Designing a minibinder against a MerR family transcriptional regulator

The target was a MerR family transcriptional regulator from Limisphaerales.

Target sequence: MTQSPCDSPLVALDGYEPGPELLHSIEAAARMTHVPRRLIALYCRHGLVAPVMDPEAGGWFFNDDGIRALRRIEHLRLMCGMNFTAIRLVLELLDEVERLQRELRFLRRR

Starting binder sequence: NAALRRIRRRARRRIRELKRRRGGRSAADLLFEFIDFVNEQLDRELERGRISDEQADALLLEMVDAFLAEMNGASQ

Folding the sequences together gives this model.
């Protein structure tokens, strides 16, 4: 019954197996995140979210990372009352924390 | 489109009001307040069918550009 994370280094590799990348239109992203499409466009224009371009369909599309970023931005805005510059800083710091956490996992496994 | 012109006029007046009352606050401190104001105007006209979603998207982006240019002098 007891499950130990140290007993499952192969389970940590499940993050190695992302699901198929799904691309969502700006309209779908708005429905999924409850962020008005006008704000999604603004966040993209100001670099808070990096959409991917589908050259065949044209236009802006969002992968899972984009959807998570949109939800995070809106949480910081609505629940924390952060201004635009503060949100950008928090997003940058969270990215750095995630990078460092990956680096620590690598070093710990050596 | 008379609805778009009315919203643009109100938004520009709001920019001037925020600039006058700015104090030491940054454009970033005021940006979401301005966005909320513009979106309230846009949502009313969308509900009445007087503008399209595409027109609303474009006007918000235009007005944010105008806001930032006025507050930061970034038009240089």
């Amino acid at each position: 019954m007891t499950q130990s994370p140290c007993d499952s280094p192969l389970v940590a590799l499940d993050g190695y197996e992302p699901g198929p990348e799904l691309l969502h239109s700006i309209e779908a992203a708005a429905r999924m995140t409850h962020v008005p499409r006008r704000l999604i466009a603004l966040y993209c224009r100001h670099g808070l979210v990096a959409p991917v371009m589908d050259p065949e369909a044209g236009g802006w599309f969002f992968n899972d990372d984009g959807i998570r970023a949109l939800r995070r931005i809106e949480h910081l805005r609505l629940m924390c009352g952060m201004n635009f510059t503060a949100i950008r800083l928090v997003l940058e710091l969270l990215d750095e924390v995630e990078r460092l956490q990956r680096e620590l996992r690598f070093l710990r496994r050596r | 489109n008379a609805a778009l012109r009315r919203i643009r006029r109100r938004a520009r007046r709001r920019i001037r009001e925020l600039k006058r009352r700015r104090g030491g606050r940054s454009a970033a401190d005021l940006l979401f307040e301005f966005i909320d104001f513009v979106n309230e105007q846009l949502d009313r006209e969308l509900e009445r069918g007087r503008i399209s979603d595409e027109q609303a998207d474009a006007l918000l982006l235009e007005m944010v550009d105008a806001f930032l240019a006025e507050m930061n002098g970034a038009s240089q």

All structures and binding changes described here were predicted by computation, and none was measured at the bench.

1. The first mutant changed binder Phe32 to Ile and Leu68 to Met. In the parent, meaning the best design so far, Phe32 on helix 2 lay against target Arg77, Asn83, Phe84 and Ile87, while Leu68 on helix 3 only grazed target His46. With both swaps made, predicted binding was far poorer. The mutant had no reliable docked position. Losing the broad aromatic ring seems the likelier cause, since Ile is smaller and branches close to the backbone, but the two swaps were not separated.

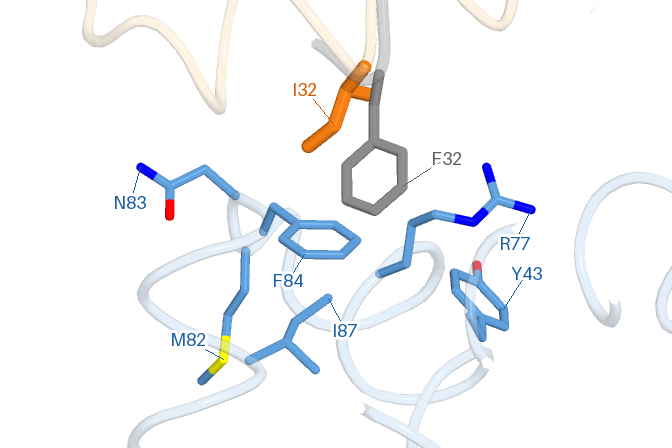
Binder Phe32 to Ile, overlaid on the parent's pose, with the old side chain gray, the new one orange, and target Tyr43, Arg77, Met82, Asn83, Phe84 and Ile87 blue. In every panel, a dashed line is a polar contact in that particular model; the text follows the consensus of the predictions, so the two can differ.

2. Binder Asn39 went to Thr and Leu68 to Phe. Asn39, on helix 2, had hydrogen-bonded to target Arg38, and Leu68 had its light touch on target His46. The binder ended up with about the same predicted strength as the parent, which was retained. It sat differently, however, with Thr39 resting against Arg38 and Phe68 against target Arg77 and Leu78. New packing may have offset the lost hydrogen bond, though the altered pose made either swap hard to judge.

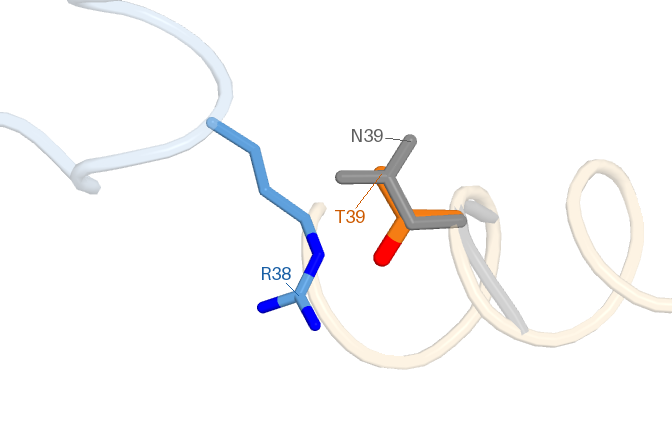
Binder Asn39 to Thr beside target Arg38, with the parent overlaid on the mutant's pose.

3. Binder Ala56, on helix 3 and just within reach of target Arg38, was changed to Trp. The binder was now expected to bind much less readily, and no convincing complex emerged. A methyl group fits where an indole may not, so Trp probably crowded either Arg38 or the binder's own neighboring side chains.

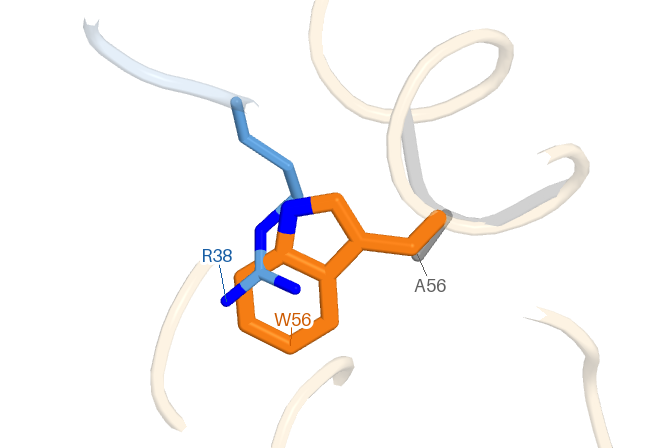
Binder Ala56 to Trp near target Arg38, overlaid on the parent's pose.

4. Binder Asp36 went to Glu, which lengthened a helix 2 side chain that had been in marginal contact with target Arg77. With this swap, modelled binding was poorer. Glu36 found no stable partner on the target, although binder Ile35 picked up a contact with target Leu39. The charge was unchanged, so the extra length and flexibility may have left the carboxylate less well placed.

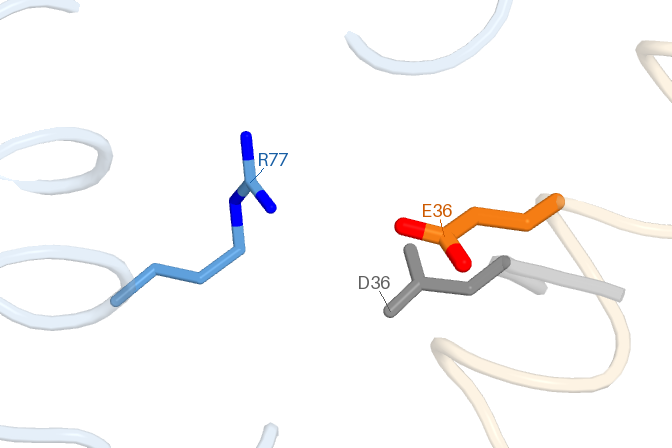
Binder Asp36 to Glu, shown with target Arg77.

5. Binder Leu68, at the fringe of the interface by target His46, was changed to Tyr. The result was a weaker binder in the prediction. Tyr68 merely brushed target Phe84, and binder Ile35 again reached target Leu39. The larger ring apparently bought little packing. Phe had been tolerated here, but with a second swap and another pose, so the hydroxyl could not be singled out as the problem.

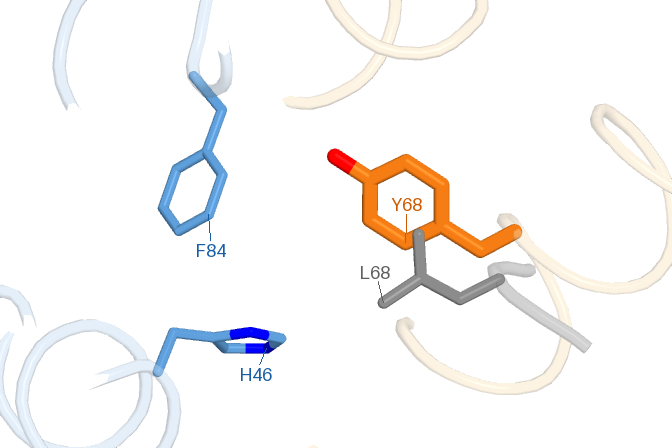
Binder Leu68 to Tyr, shown with target His46 and Phe84.

6. Binder Leu60, which packed against target Arg38 from helix 3, went to Glu. The mutant was predicted to engage the target far less readily, and could not be placed on it with confidence. An acid beside an arginine looks attractive, but arginine also has a hydrocarbon stem and a flat face for nonpolar groups to rest on. Leu probably supplied that kind of contact, whereas a carboxylate would have been costly to bury.

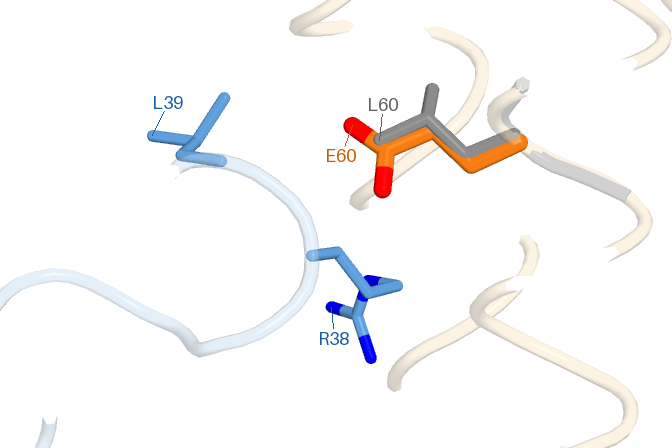
Binder Leu60 to Glu near target Arg38 and Leu39, overlaid on the parent's pose.

7. Binder Leu42 was changed to Tyr. This helix 2 leucine also leaned on target Arg38. Once Tyr was in, computed binding was far poorer, and the docking became uncertain. The likely reading was that a space suited to leucine could not take a long, rigid ring without displacing the arginine or the binder's own helices.

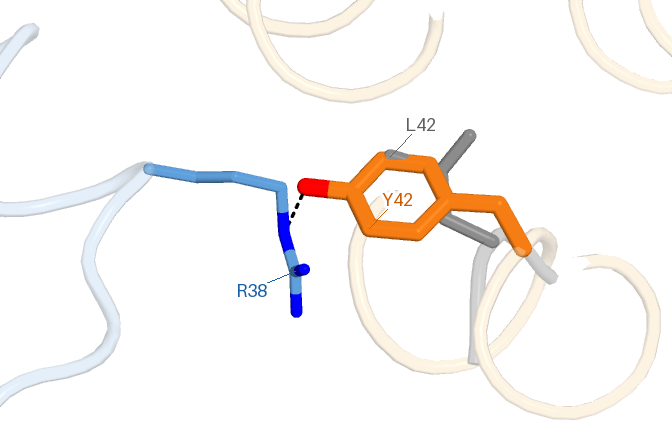
Binder Leu42 to Tyr beside target Arg38.

8. Binder Leu61 went to Phe. From helix 3, the leucine had rested on target Leu42 and Arg45. The binder came out stronger in the prediction, and this mutant became the parent. Phe61 kept those contacts and extended to target Ala41. Nearby, binder Leu60 gained packing on target Leu42, and binder Asp57 added a salt bridge with target Arg38 to its existing one with Arg37. The small alanine plausibly left room on the target helix for a flat ring, which covered more nonpolar surface and may have seated helix 3 more snugly.

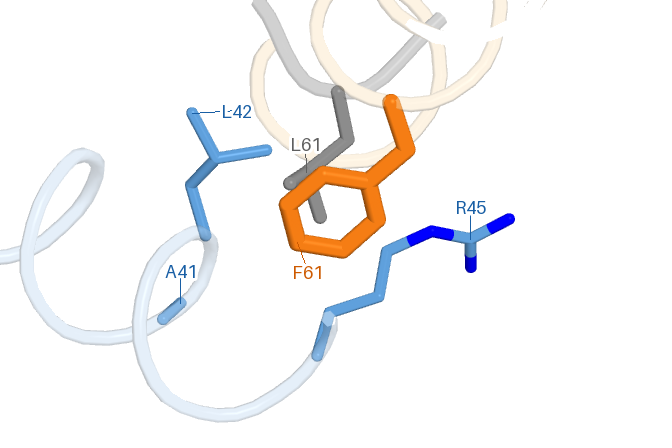
Binder Leu61 to Phe, shown with target Ala41, Leu42 and Arg45.

9. On the Phe61 parent, binder Asp29 went to His and Asp57 to Glu. Asp29, on helix 2, had hydrogen-bonded to Asn83 in a target loop, and Asp57 had formed salt bridges with target Arg37 and Arg38. The binder was now predicted to bind much less readily. His29 only packed against Asn83, and Glu57 lay against Arg38 without either salt bridge. Polar interactions had thus been lost on both helices, and either loss could have contributed.

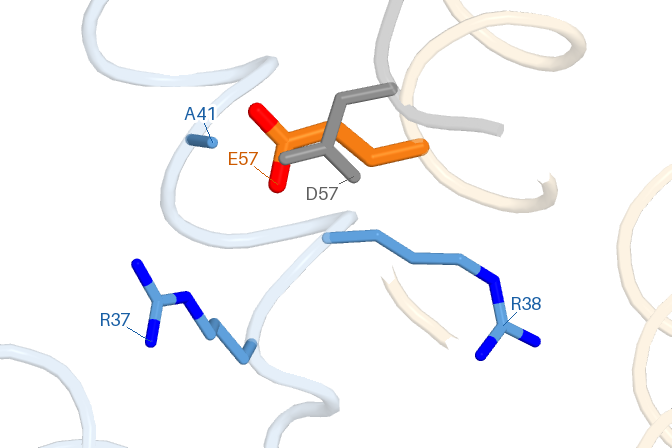
Binder Asp57 to Glu, shown with target Arg37, Arg38 and Ala41.

10. Binder Asn39, a hydrogen-bonding partner of target Arg38, was changed to Asp. With the acid in place, expected binding was far poorer, and no dependable pose was found. The old contact did not explain this, since Asp is nearly the same shape and should suit an arginine. One possibility was that another negative charge sat badly so near binder Asp36 and Asp43, where neutral Asn had fitted and Thr had been accepted in a double mutant.

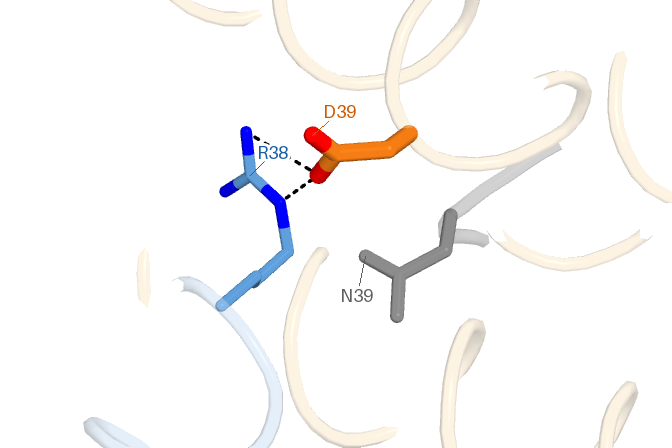
Binder Asn39 to Asp beside target Arg38.

11. Binder Val64, which sat on target Leu42 from helix 3, went to Met. The mutant ended up a much weaker predicted binder, with no well-defined position on the target. Both side chains are hydrophobic, so the trouble was presumably shape. Compact valine suited a close approach to the target helix, and the longer methionine may have held the surfaces apart.

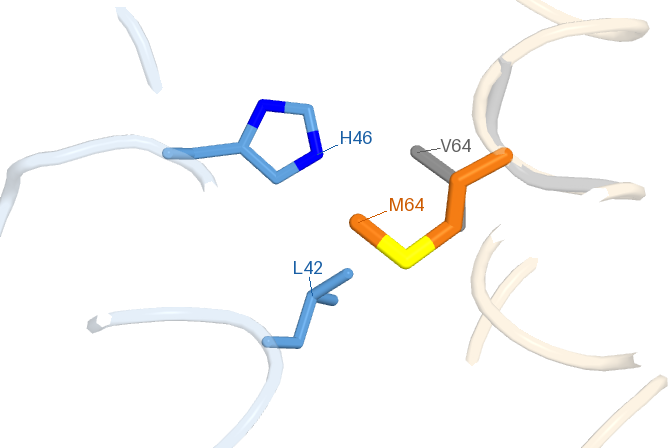
Binder Val64 to Met near target Leu42 and His46, overlaid on the parent's pose.

12. Binder Leu31, on helix 2 and in contact with target Phe84, was changed to Met. The binder was predicted to bind about as before, and the parent stayed. Met31 lay against Phe84 as the leucine had. This position seemed content with either of these similarly sized nonpolar side chains.

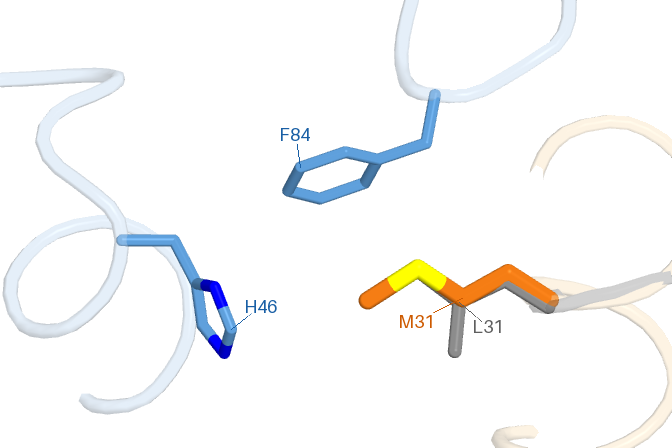
Binder Leu31 to Met, shown with target His46 and Phe84.

13. Binder Leu42 went to Phe and Phe61 to Tyr. The leucine had packed on target Arg38, and Phe61 had covered target Ala41, Leu42 and Arg45. With this pair, modelled binding was far poorer, and the complex was no longer confidently formed. A ring at binder position 42 had already been costly as Tyr, so Phe there might have been enough to explain it. The added hydroxyl at position 61 could not be assessed separately.

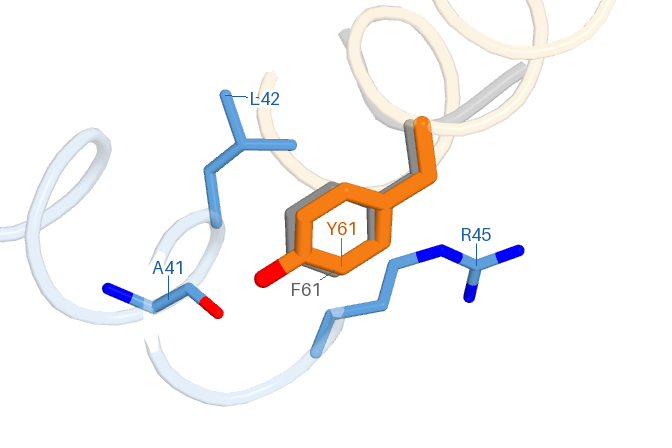
Binder Phe61 to Tyr near target Ala41, Leu42 and Arg45, overlaid on the parent's pose.

14. Binder Phe32 went to Asp and Phe61 to Glu. In this parent, Phe32 touched target Tyr43 as well as Arg77, Asn83, Phe84 and Ile87, while Phe61 lay over target Ala41, Leu42 and Arg45. The outcome was a far weaker binder by prediction, without a credible pose. Each site offered an arginine, but any charge pairing probably could not repay the loss of aromatic packing and the placing of acids against nonpolar surface. How the cost divided between the swaps was unknown.

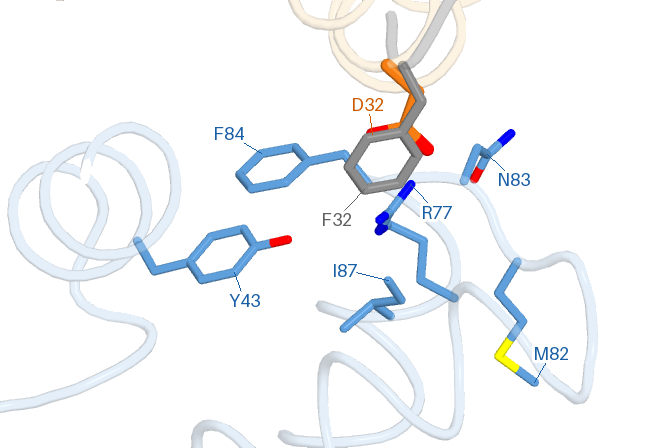
Binder Phe32 to Asp, shown with target Tyr43, Arg77, Met82, Asn83, Phe84 and Ile87.

15. Binder Ala56 to Trp was made again, this time in the Phe61 parent, where the alanine still only skimmed target Arg38. The mutant was expected to bind far less readily, and its placement was again unresolved. The same result in both backgrounds supported the idea that a slight contact need not mean there is room for a large side chain.

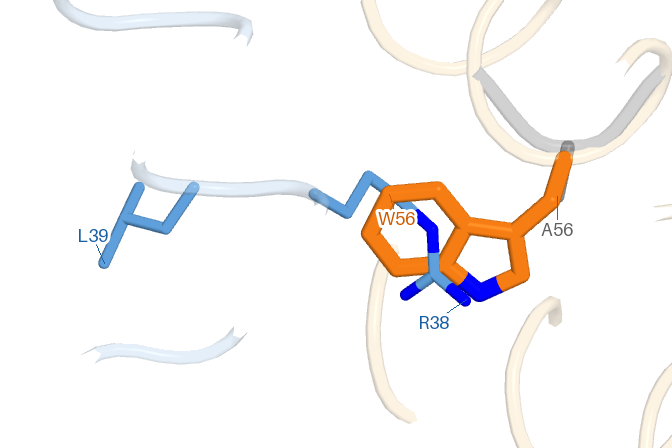
Binder Ala56 to Trp near target Arg38 and Leu39, overlaid on the parent's pose.

16. Binder Ala28 and Asp29, neighbors on helix 2, both went to Ser. Ala28 had packed against target Asn83, and Asp29 had hydrogen-bonded to it. With the serines in, predicted binding was far poorer. Ser28 did make hydrogen bonds to target Asn83 and Thr85, but Ser29 hardly reached Asn83. Loss of the Asp29 interaction was a reasonable suspect, as it had been in the His29 mutant, though neither mutant isolated it. Serine's lower helix propensity may also have mattered.

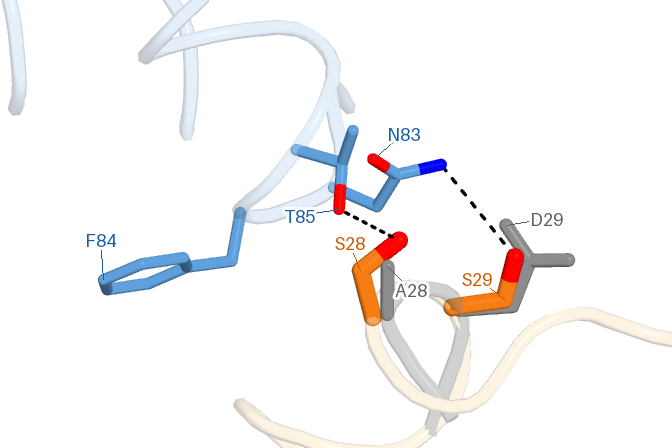
Binder Ala28 to Ser and Asp29 to Ser, shown with target Asn83, Phe84 and Thr85.

17. Binder Leu46 went to Gln and Phe61 to Trp. Leu46, on helix 2, had made only glancing contact with target Arg38, whereas Phe61 sat squarely on target Ala41, Leu42 and Arg45. The binder was now computed to bind much less readily, and no trustworthy pose remained. Trp may have outgrown the patch that Phe filled, or the polar Gln may have loosened the binder's own packing. The pair left both explanations open.

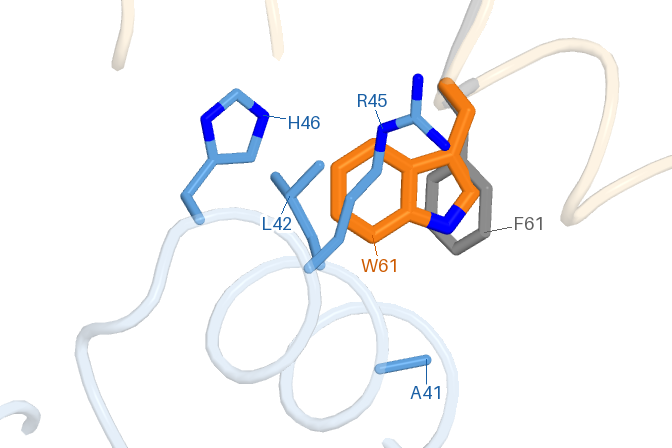
Binder Phe61 to Trp near target Ala41, Leu42, Arg45 and His46, overlaid on the parent's pose.

18. Binder Ala28 went to Asp and Asp57 to Glu. Ala28 had simply rested on target Asn83, and Asp57 had paired with target Arg37 and Arg38. This gave a stronger predicted binder, which became the parent with both swaps. Asp28 packed against target Asn83, Phe84 and Thr85, and hydrogen-bonded to Asn83 and Thr85, with backbone bonds to Phe84 and Thr85. Glu57 traded the salt bridges for packing on target Arg38 and Ala41. Elsewhere, binder Asp36 formed a salt bridge with target Arg77, and binder Asn39 gained a backbone hydrogen bond with Arg38. Phe84 and Thr85 begin a target helix, where exposed backbone NH groups welcome a carboxylate, so capping by Asp28 was an appealing explanation. Neither swap was tested alone, however, and the credit belonged to the pair. Glu57 had also been in the much weaker His29 mutant, so its effect evidently could be outweighed or altered by an accompanying swap.

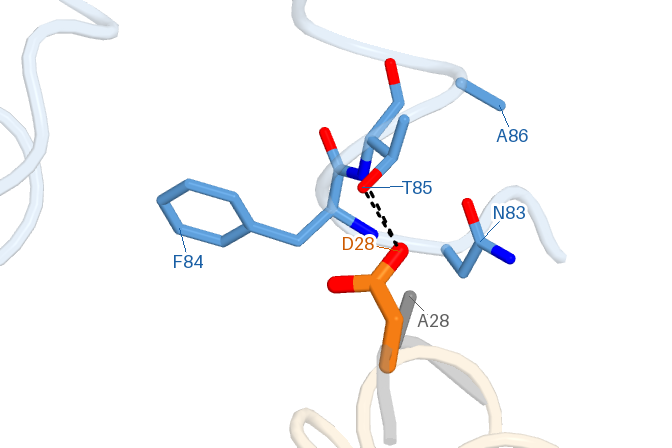
Binder Ala28 to Asp, shown with target Asn83, Phe84, Thr85 and Ala86.

19. Binder Leu60 to Glu was repeated in the new parent, where the leucine packed on both target Arg38 and target Leu42. With this swap, binding was predicted to be far poorer. The mutant still docked, but Glu60 scarcely touched either residue, and binder Asn39 lost its backbone hydrogen bond with Arg38. As before, the position appeared to need nonpolar bulk, which a nearby positive charge did not make dispensable.

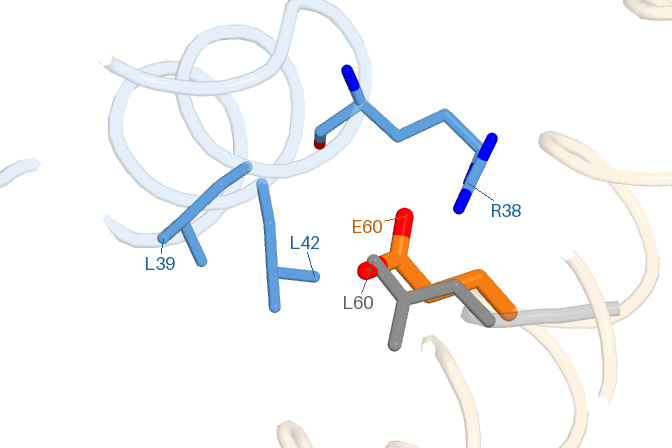
Binder Leu60 to Glu, shown with target Arg38, Leu39 and Leu42.

The best design overall was mutant 18, carrying Ala28 to Asp, Asp57 to Glu and Leu61 to Phe. It was predicted to bind far better than the starting design, with a confidently modelled interface.

Final binder sequence: NAALRRIRRRARRRIRELKRRRGGRSADDLLFEFIDFVNEQLDRELERGRISDEQAEALLFEMVDAFLAEMNGASQ

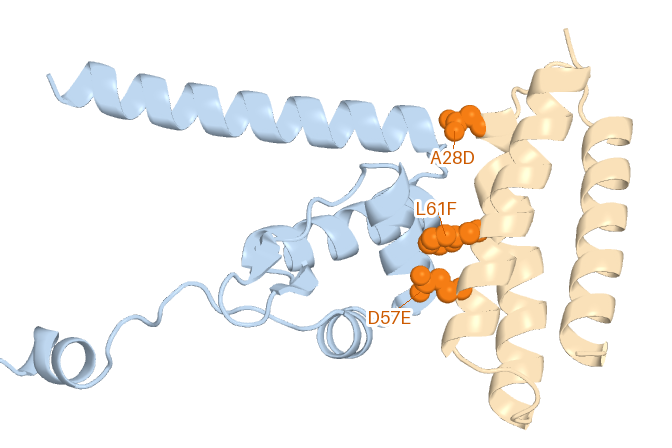
The final complex, with the target pale blue, the binder pale orange, and the side chains that differ from the start as orange spheres.

For this target, the predictions favored closely fitted nonpolar side chains along the target helix bearing Arg38, Ala41, Leu42 and Arg45. The binder did best with Phe61 over Ala41, Leu42 and Arg45, compact Val64 and Ile35 on target Leu42, and leucines at binder positions 42 and 60 against Arg38. At the other end of the interface, binder Phe32 lay among target Tyr43, Arg77, Asn83, Phe84 and Ile87, and Leu or Met served at position 31 against Phe84.

Around this packing, the favored design placed polar groups at specific sites. Binder Asp28 met the start of the target's Phe84 helix, Asp29 bonded to target Asn83, and neutral Asn39 bonded to target Arg38. Binder Asp36, Asp43 and Asp65 paired with target Arg77, Arg38 and Arg45, respectively. Glu57 was favored only in company with Asp28, and the roles of Ile35, Asp43 and Asp65 rested on contacts alone.

The predictions argued against adding acids merely because arginines were near, as at binder positions 39 and 60, and against lengthening Asp36. They also disfavored extra bulk in the form of a ring at 42, Trp at 56, Met at 64 or Tyr at 68. Every mutant that replaced Asp29, Phe32 or Phe61 was predicted to bind much more weakly, although each carried a second swap, so keeping those residues was the safer choice.